# Shaping a minibinder for the UPF0145 protein VN24_21330

The target is VN24_21330, a small protein of the UPF0145 family. Its binding site combines a largely hydrophobic helical stretch with neighboring strands that carry both nonpolar and acidic side chains.

Target sequence: MLLTTTSTIQGRDILEYSGVVTGEAIMGANVVRDFFASITDIVGGRSGAYESKLKEARDVAIEEMKQQASRIGANAIVGIDIDYEVVREGMLMVAVSGTAVRI

The binder has 73 residues and meets this site with two helices.

Starting binder sequence: SERRREIRRILREIEELERQALRIFRAFSKFVDRSNEDPEVSEESKEEYEEIREEARERLGEFDDAKERLRAL

Here is the predicted structure of the unmutated complex.
């Protein structure tokens, strides 16, 4: 399944707009502090790879969105937006949305 | 060269990390603002959230320096 944040896909026509699709993942409160604490090591070159619970949560939310798109017959998702909400007691929610289309 | 390809890869990863960090910072800042107005949140928690926000703001400042160093090759 093709994923893009753009509203169009270069070189392909959108044949059908199948609907809005979403996905979510929620993480514990310490994730925000841990994420920002990791930045210094990554940008300072002490760690060559970024890996975190944040990336894992984002991948879970995206997979949920892809499955939703598949269920309504889409083969691509355009206009993808990834957003974050901090909810009760500092828990981080990763939310993704997009428009499922056929190309 | 292999080194230049590696630097470009790292730069792309840093740029993506920066975009995510800004989105999370905005979400966390909204939470801190809500927390400050919520009488059910303890003063200790409000102070802790403010400290995390300030640390996060400081970490965000590190992206510009890192990108400049990598672009200088």
């Amino acid at each position: 399944m093709l994923l893009t944040t753009t509203s169009t896909i270069q070189g392909r026509d959108i044949l059908e707009y199948s609907g809005v699709v979403t996905g979510e993942a929620i993480m514990g409160a310490n994730v925000v502090r841990d994420f920002f604490a990791s930045i210094t090591d990554i940008v300072g070159g002490r760690s060559g790879a970024y890996e975190s619970k944040l990336k894992e949560a984002r991948d879970v939310a995206i997979e949920e969105m892809k499955q939703q798109a598949s269920r309504i017959g889409a083969n691509a998702i355009v206009g993808i937006d990834i957003d974050y909400e901090v909810v009760r007691e500092g828990m981080l929610m990763v939310a993704v949305s997009g428009t499922a289309v056929r190309i | 060269s292999e080194r230049r390809r590696e630097i470009r890869r790292i730069l792309r990863e840093i740029e993506e990390l920066e975009r995510q960090a800004l989105r999370i910072f905005r979400a966390f800042s909204k939470f801190v603002d809500r927390s400050n107005e919520d009488p059910e949140v303890s003063e200790e928690s409000k102070e802790e959230y403010e400290e995390i926000r300030e640390e996060a703001r400081e970490r965000l400042g590190e992206f510009d320096d890192a990108k400049e160093r990598l672009r200088a090759l």

All structures and binding effects described here are computed predictions, and none has been checked by experiment. Every change is made in the binder, on the best design so far.

## Both binder helices across the site

The first design combines A21->Q, F31->N, R59->I and L60->V, and is predicted to diminish binding greatly. Originally, A21 touches target F35, F31 meets target V86 and G90, and R59 and L60 lie against target F36. The variant cannot be placed reliably on the target, so its contacts are unknown. Making nonpolar contact positions polar is a plausible cost, and the starting design stays.

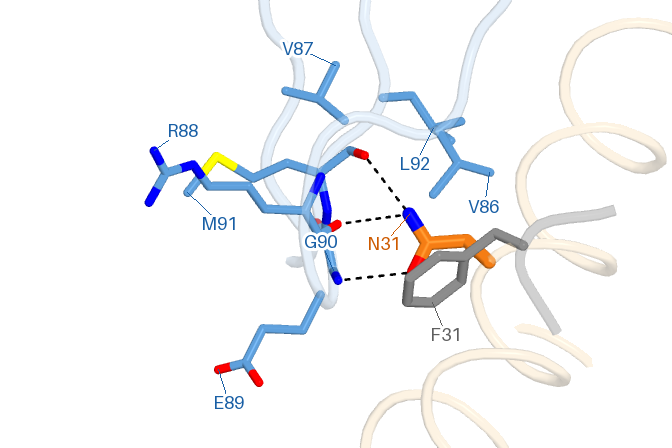
F31->N beside target V86, G90 and L92, with the old side chain gray, the new one orange and target residues blue. Only one of the repeated predictions is pictured each time, with dashes for its possible hydrogen bonds; the text counts only contacts that most of the models share.

Together, Q20->E, R34->F and F63->I leave predicted binding about the same. E20 gains a salt bridge to target R58, while F34 gives up one to target E85 and rests on target V86. On the second helix, I63 keeps target I39 but loses V43. Gains and losses may cancel, and the design is not kept.

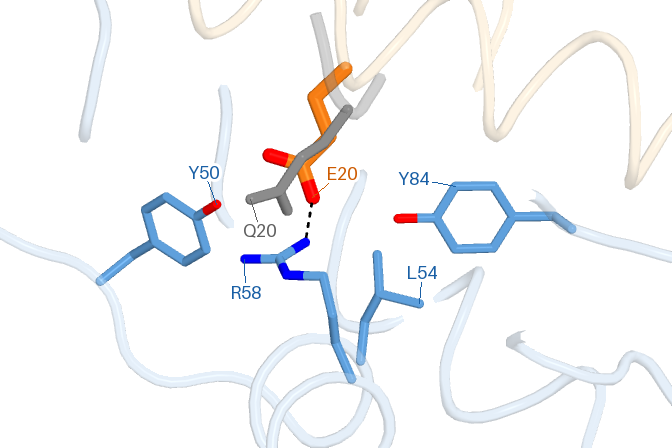
Q20->E among target Y50, L54, R58 and Y84.

The combination of L17->F, I24->L, S29->V and R34->F is predicted to boost binding. Along the first helix, the larger F17 adds target I39 to its contacts with F35, I42 and Y50. L24 keeps the target's aromatic F35, F36 and Y84 but leaves L54. F34 again trades polar bonds for contact with target V86, and position 29 has no consistent partner before or after. Better hydrophobic fit may contribute, though this design isolates no single change. All four are carried forward.

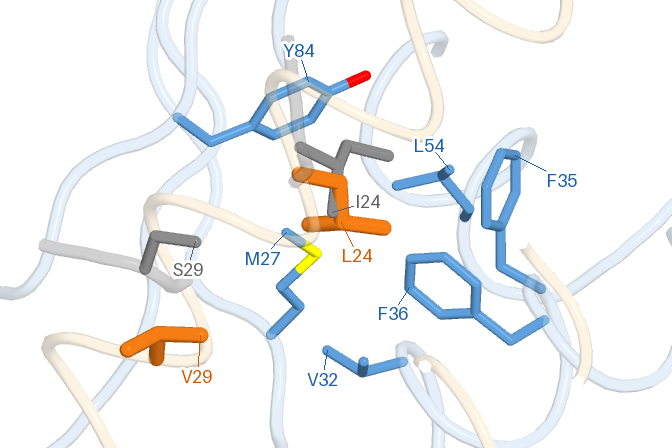
I24->L and S29->V, shown with target F35, F36, L54 and Y84.

## Around target F35 and F36

With A21->R, A56->V and L60->I, predicted binding is sharply diminished. Beforehand, A21 sits against target F35, and A56 and L60 against target F36. No dependable bound arrangement emerges afterward. A long, charged arginine and branching close to the backbone may fit poorly beside these rings, and the changes are dropped.

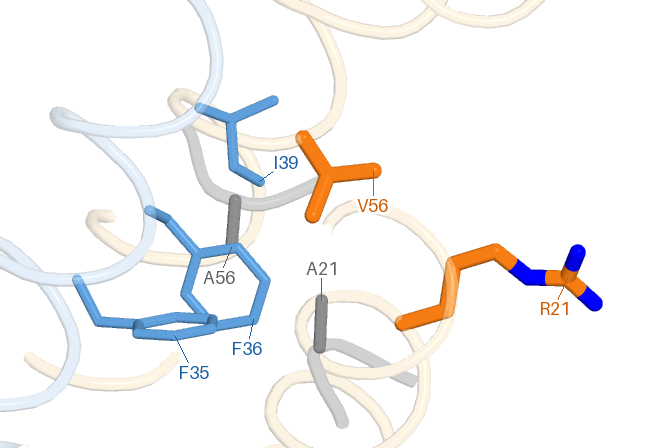
A21->R and A56->V laid onto the earlier design's pose, near target F35, F36 and I39.

R59->M alone makes no appreciable difference to predicted binding. Methionine lies against target F36 and I39 as arginine does, suggesting that a long side chain can serve here without a charge. Nearby, binder E62 loses its hydrogen bond to target T40. The best design so far retains arginine.

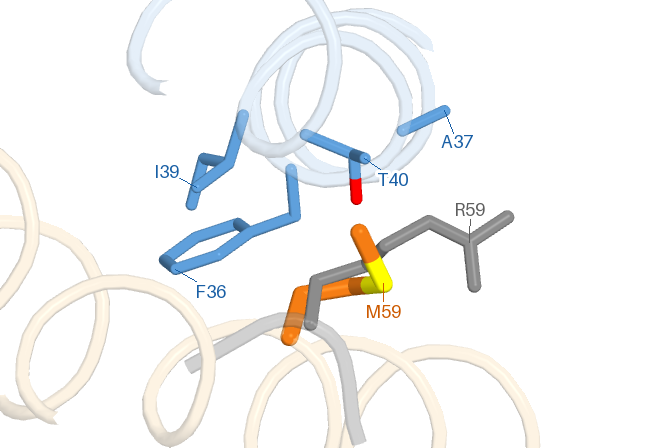
R59->M beside target F36, A37, I39 and T40.

## Outside the contact face

I10->K, early in the first helix, is predicted to boost binding. Neither residue makes lasting contact with the target, so contacts do not explain the gain. Lysine may simply suit a water-facing position better than isoleucine. K10 is carried forward.

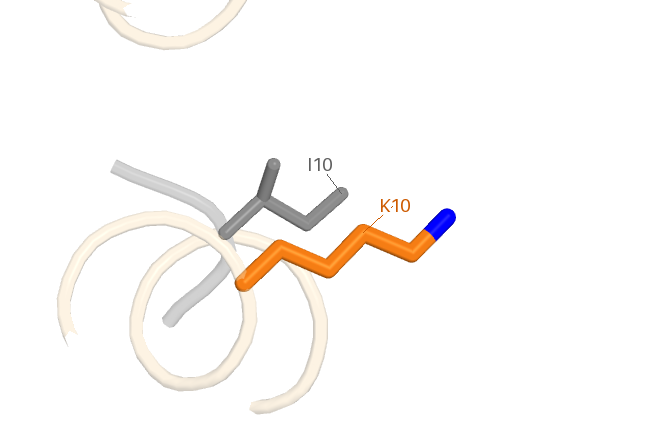
I10->K, with no target residue close enough to be drawn.

In the loop between the binder's helices, D38->P is expected to diminish binding severely. Neither residue engages the target directly, but binder F31 loses target A29 and M91, and binder F34 loses target V86. Proline restricts the backbone and may displace the end of the first helix. Despite a new salt bridge from binder E51 to target R33, the design is set aside.

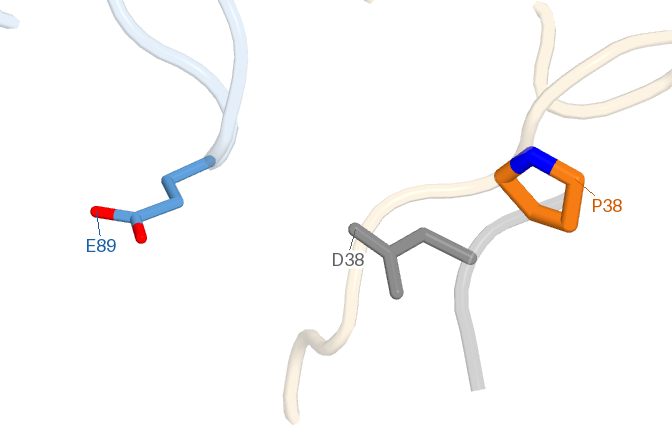
D38->P, shown with target E89.

## The aromatic center and its rim

A56->M, in the second helix, greatly diminishes predicted binding. Alanine touches target F36, and methionine reaches target V32 as well. Surrounding contacts shift, with binder F25 losing target F36 and binder F31 losing target M91. The longer side chain probably disturbs a close fit, so A56 stays.

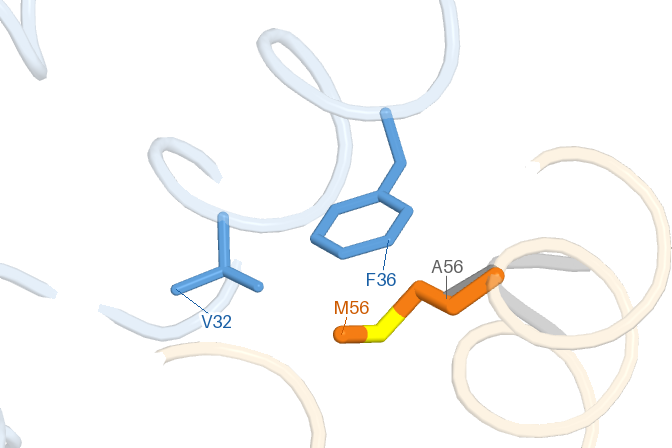
A56->M next to target V32 and F36.

A design with F31->K, I52->D and E62->N is predicted to diminish binding by a wide margin. K31 loses the phenylalanine's contacts with target A29 and M91. D52 forms a salt bridge with target R33 but also leaves A29, while N62 still hydrogen-bonds to target T40. The new charge pair apparently cannot repay the lost hydrophobic cover, and none of the changes is kept.

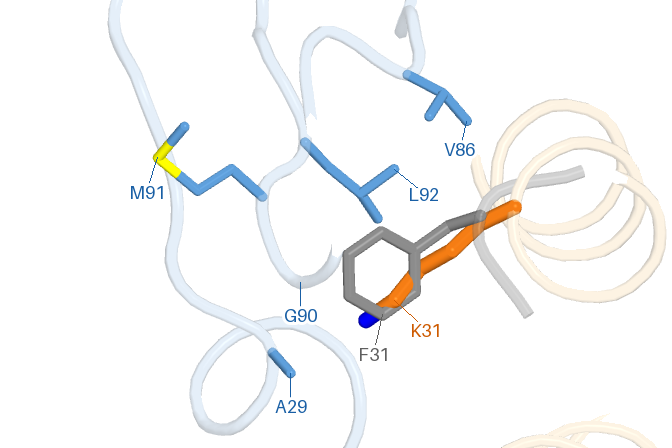
F31->K among target A29, V86, G90, M91 and L92.

For L24->W, the prediction is strongly diminished binding. Tryptophan retains leucine's target partners F35, F36 and Y84 and adds M27, V32, L54 and L92. However, binder R23 slips off target Y84, and binder F28 and F31 lose target A29. The bulky ring may gain its own contacts at the expense of the wider fit. Leucine remains.

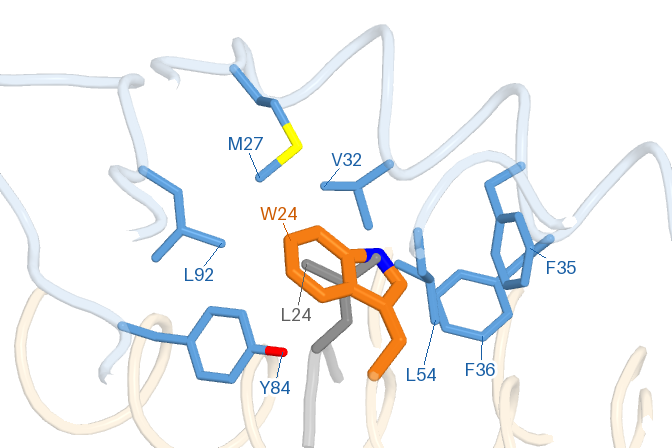
L24->W surrounded by target M27, V32, F35, F36, L54, Y84 and L92.

Predicted binding is essentially unchanged by R59->K. In this comparison, arginine lies along target F36, A37 and I39 and hydrogen-bonds to the A37 backbone. Lysine keeps F36 and bonds to target T40 instead. One long, positive side chain seems able to replace the other, and this design is not adopted.

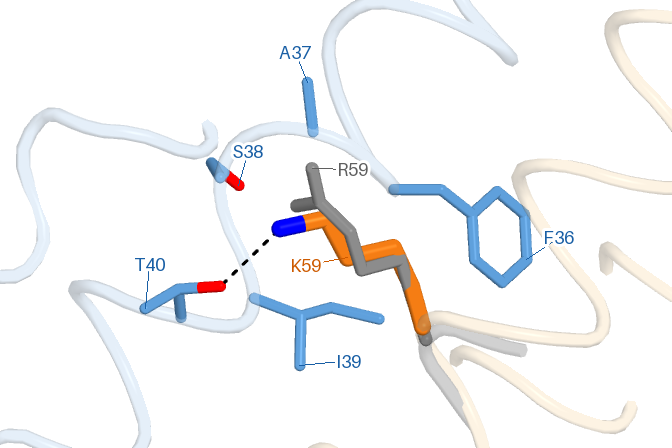
R59->K near target F36, A37, I39 and T40.

F25->W, F31->Y and E62->T together also hold predicted binding about level. Y31 gains a hydrogen bond to the backbone of target G90 while losing target A29 and V86. W25 only grazes target F36, which F25 contacts, and T62 lacks the glutamate's bond to target T40. These effects may offset one another, and the best design so far stands.

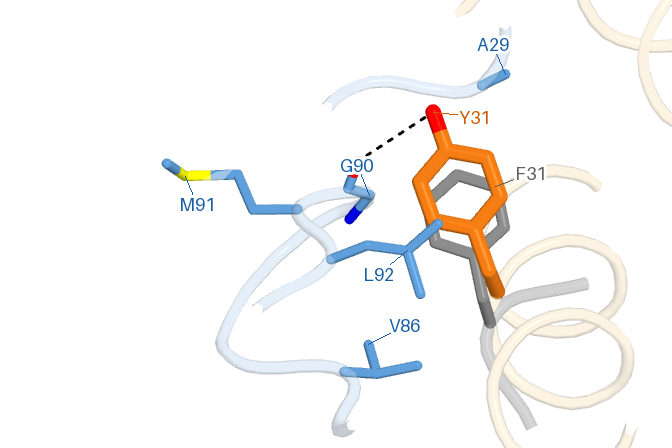
F31->Y beside target A29, V86, G90, M91 and L92.

Combining A27->E, I52->M and R59->F is predicted to diminish binding. E27 still touches target Y84 but brings a negative charge close to target D83. M52 and F59 keep their predecessors' neighbors, although F59 loses the hydrogen bond to target A37. Repulsion from the acidic strand is a reasonable suspect, but it is not isolated. The design is discarded.

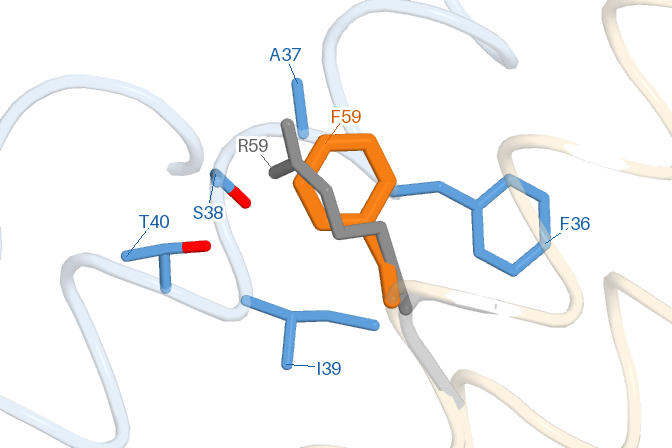
R59->F alongside target F36, A37, I39 and T40.

The next design carries F17->L, L24->P and R59->A, and its modeled binding is greatly diminished. Positions 17 and 24 both lose target F35, P24 also loses target F36, and A59 cannot make arginine's bond to target A37. Proline lacks the backbone hydrogen needed within a helix, so distortion may add to these losses. None is retained.

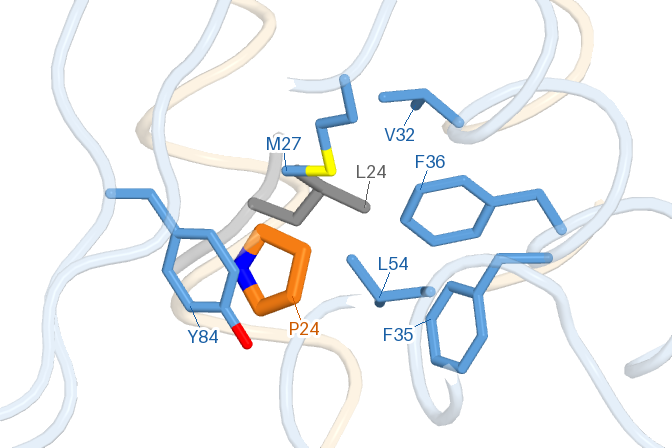
L24->P with target F35, F36, L54 and Y84.

Restoring the starting residue with L24->I diminishes predicted binding. Isoleucine touches the same target aromatics and adds target L54, while binder F28 loses target L92. Since the two side chains are equal in size, the preference likely reflects leucine's shape or its greater tendency to form helices. L24 stays.

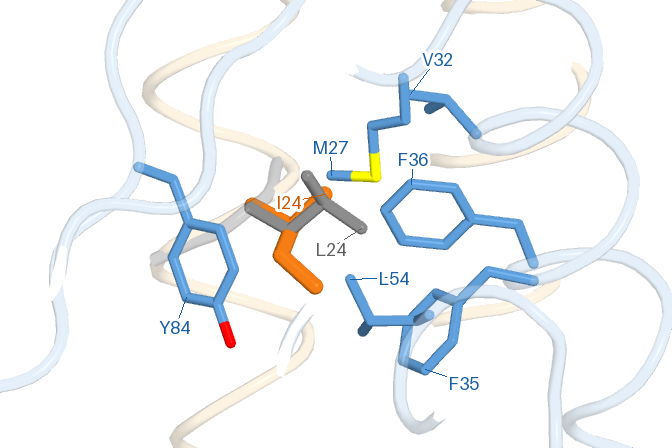
L24->I amid target F35, F36, L54 and Y84.

## The flanks of the binder helices

S45->D, near the start of the second helix, is expected to boost binding. Neither residue has a steady target partner. Elsewhere, binder A21 gains target F36 and binder I52 gains target V32, while binder F34 loses target V86. Aspartate often stabilizes the beginning of a helix, so the benefit may be indirect. D45 joins the best design so far.

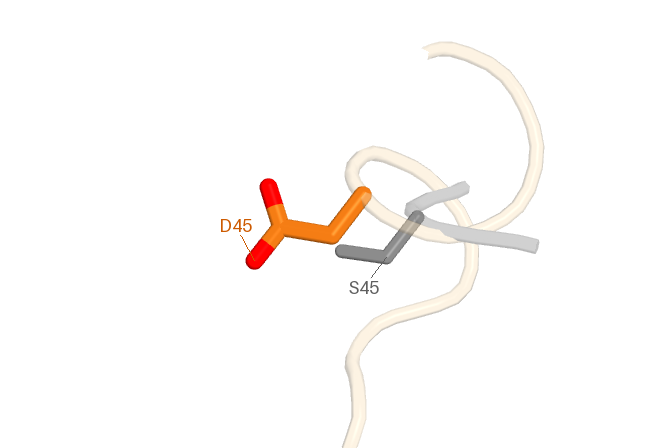
S45->D, with no target residue near enough to appear.

Predicted binding gets a boost from R59->K, G61->R and E68->A. K59 preserves contact with target F36 and a hydrogen bond to T40, which arginine also makes in this model, but loses target I39. Positions 61 and 68 stay off the interface. Because lysine alone is neutral in the earlier design, the gain may come from the other changes, perhaps through replacing a flexible glycine within the helix. All three are kept.

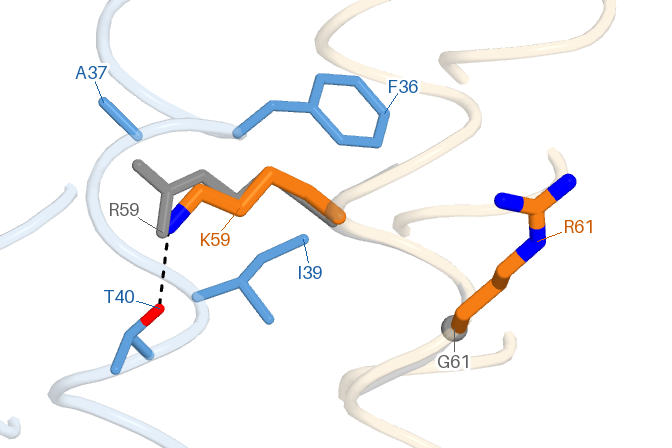
R59->K and G61->R, shown with target F36, A37, I39 and T40.

Reverting a first-helix position with V29->S is predicted to diminish binding. Neither side chain consistently reaches the target, although binder A21 loses target F36. Valine may support the binder's own packing, but the contacts do not establish this. V29 is retained.

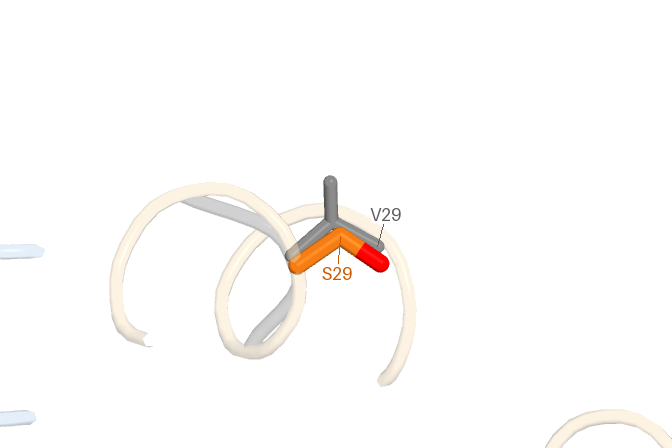
V29->S, with no target residue within drawing range.

## What this target wants from a binder

The best design overall carries I10->K, L17->F, I24->L, S29->V, R34->F, S45->D, R59->K, G61->R and E68->A, which together are predicted to boost binding greatly over the start. Its interface is modeled with confidence.

Final binder sequence: SERRREIRRKLREIEEFERQALRLFRAFVKFVDFSNEDPEVSEEDKEEYEEIREEAREKLREFDDAKARLRAL

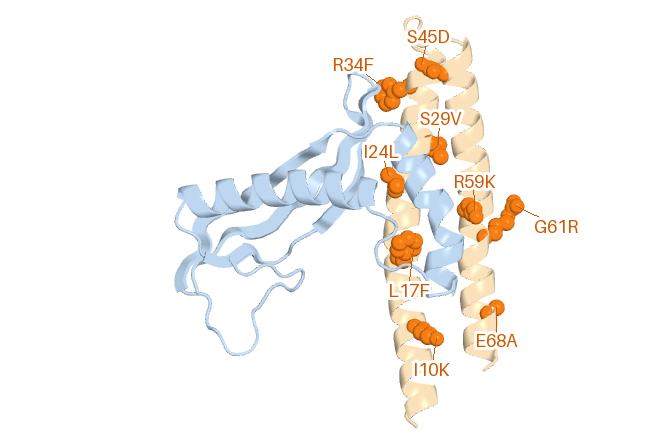
The whole final complex, with the target pale blue, the binder pale orange and side chains that differ from the start as orange spheres.

The predictions favor a closely fitted hydrophobic face around target F35, F36 and Y84. On the binder, this means leucine at 24, small residues at 21 and 56, and support from F25 and L60. Binder F17 and F63 cover the patch around target I39. At the other end, binder F28 and I52 cover target A29 and V32, while an aromatic residue at 31 meets target G90 and L92.

Polar contacts border this face: binder Q20 pairs with target R58, R23 with target D81, E55 with target R33, and K59 and E62 with target T40. Binder position 59 accepts arginine, lysine or methionine. Away from the interface, the predictions favor K10, V29 and D45.

They disfavor extra bulk at binder positions 24 and 56 and proline at 38. Less certainly, because these changes come in combinations, they also argue against proline at 24, asparagine or lysine at 31, long polar residues at 21, and a negative charge beside target D83.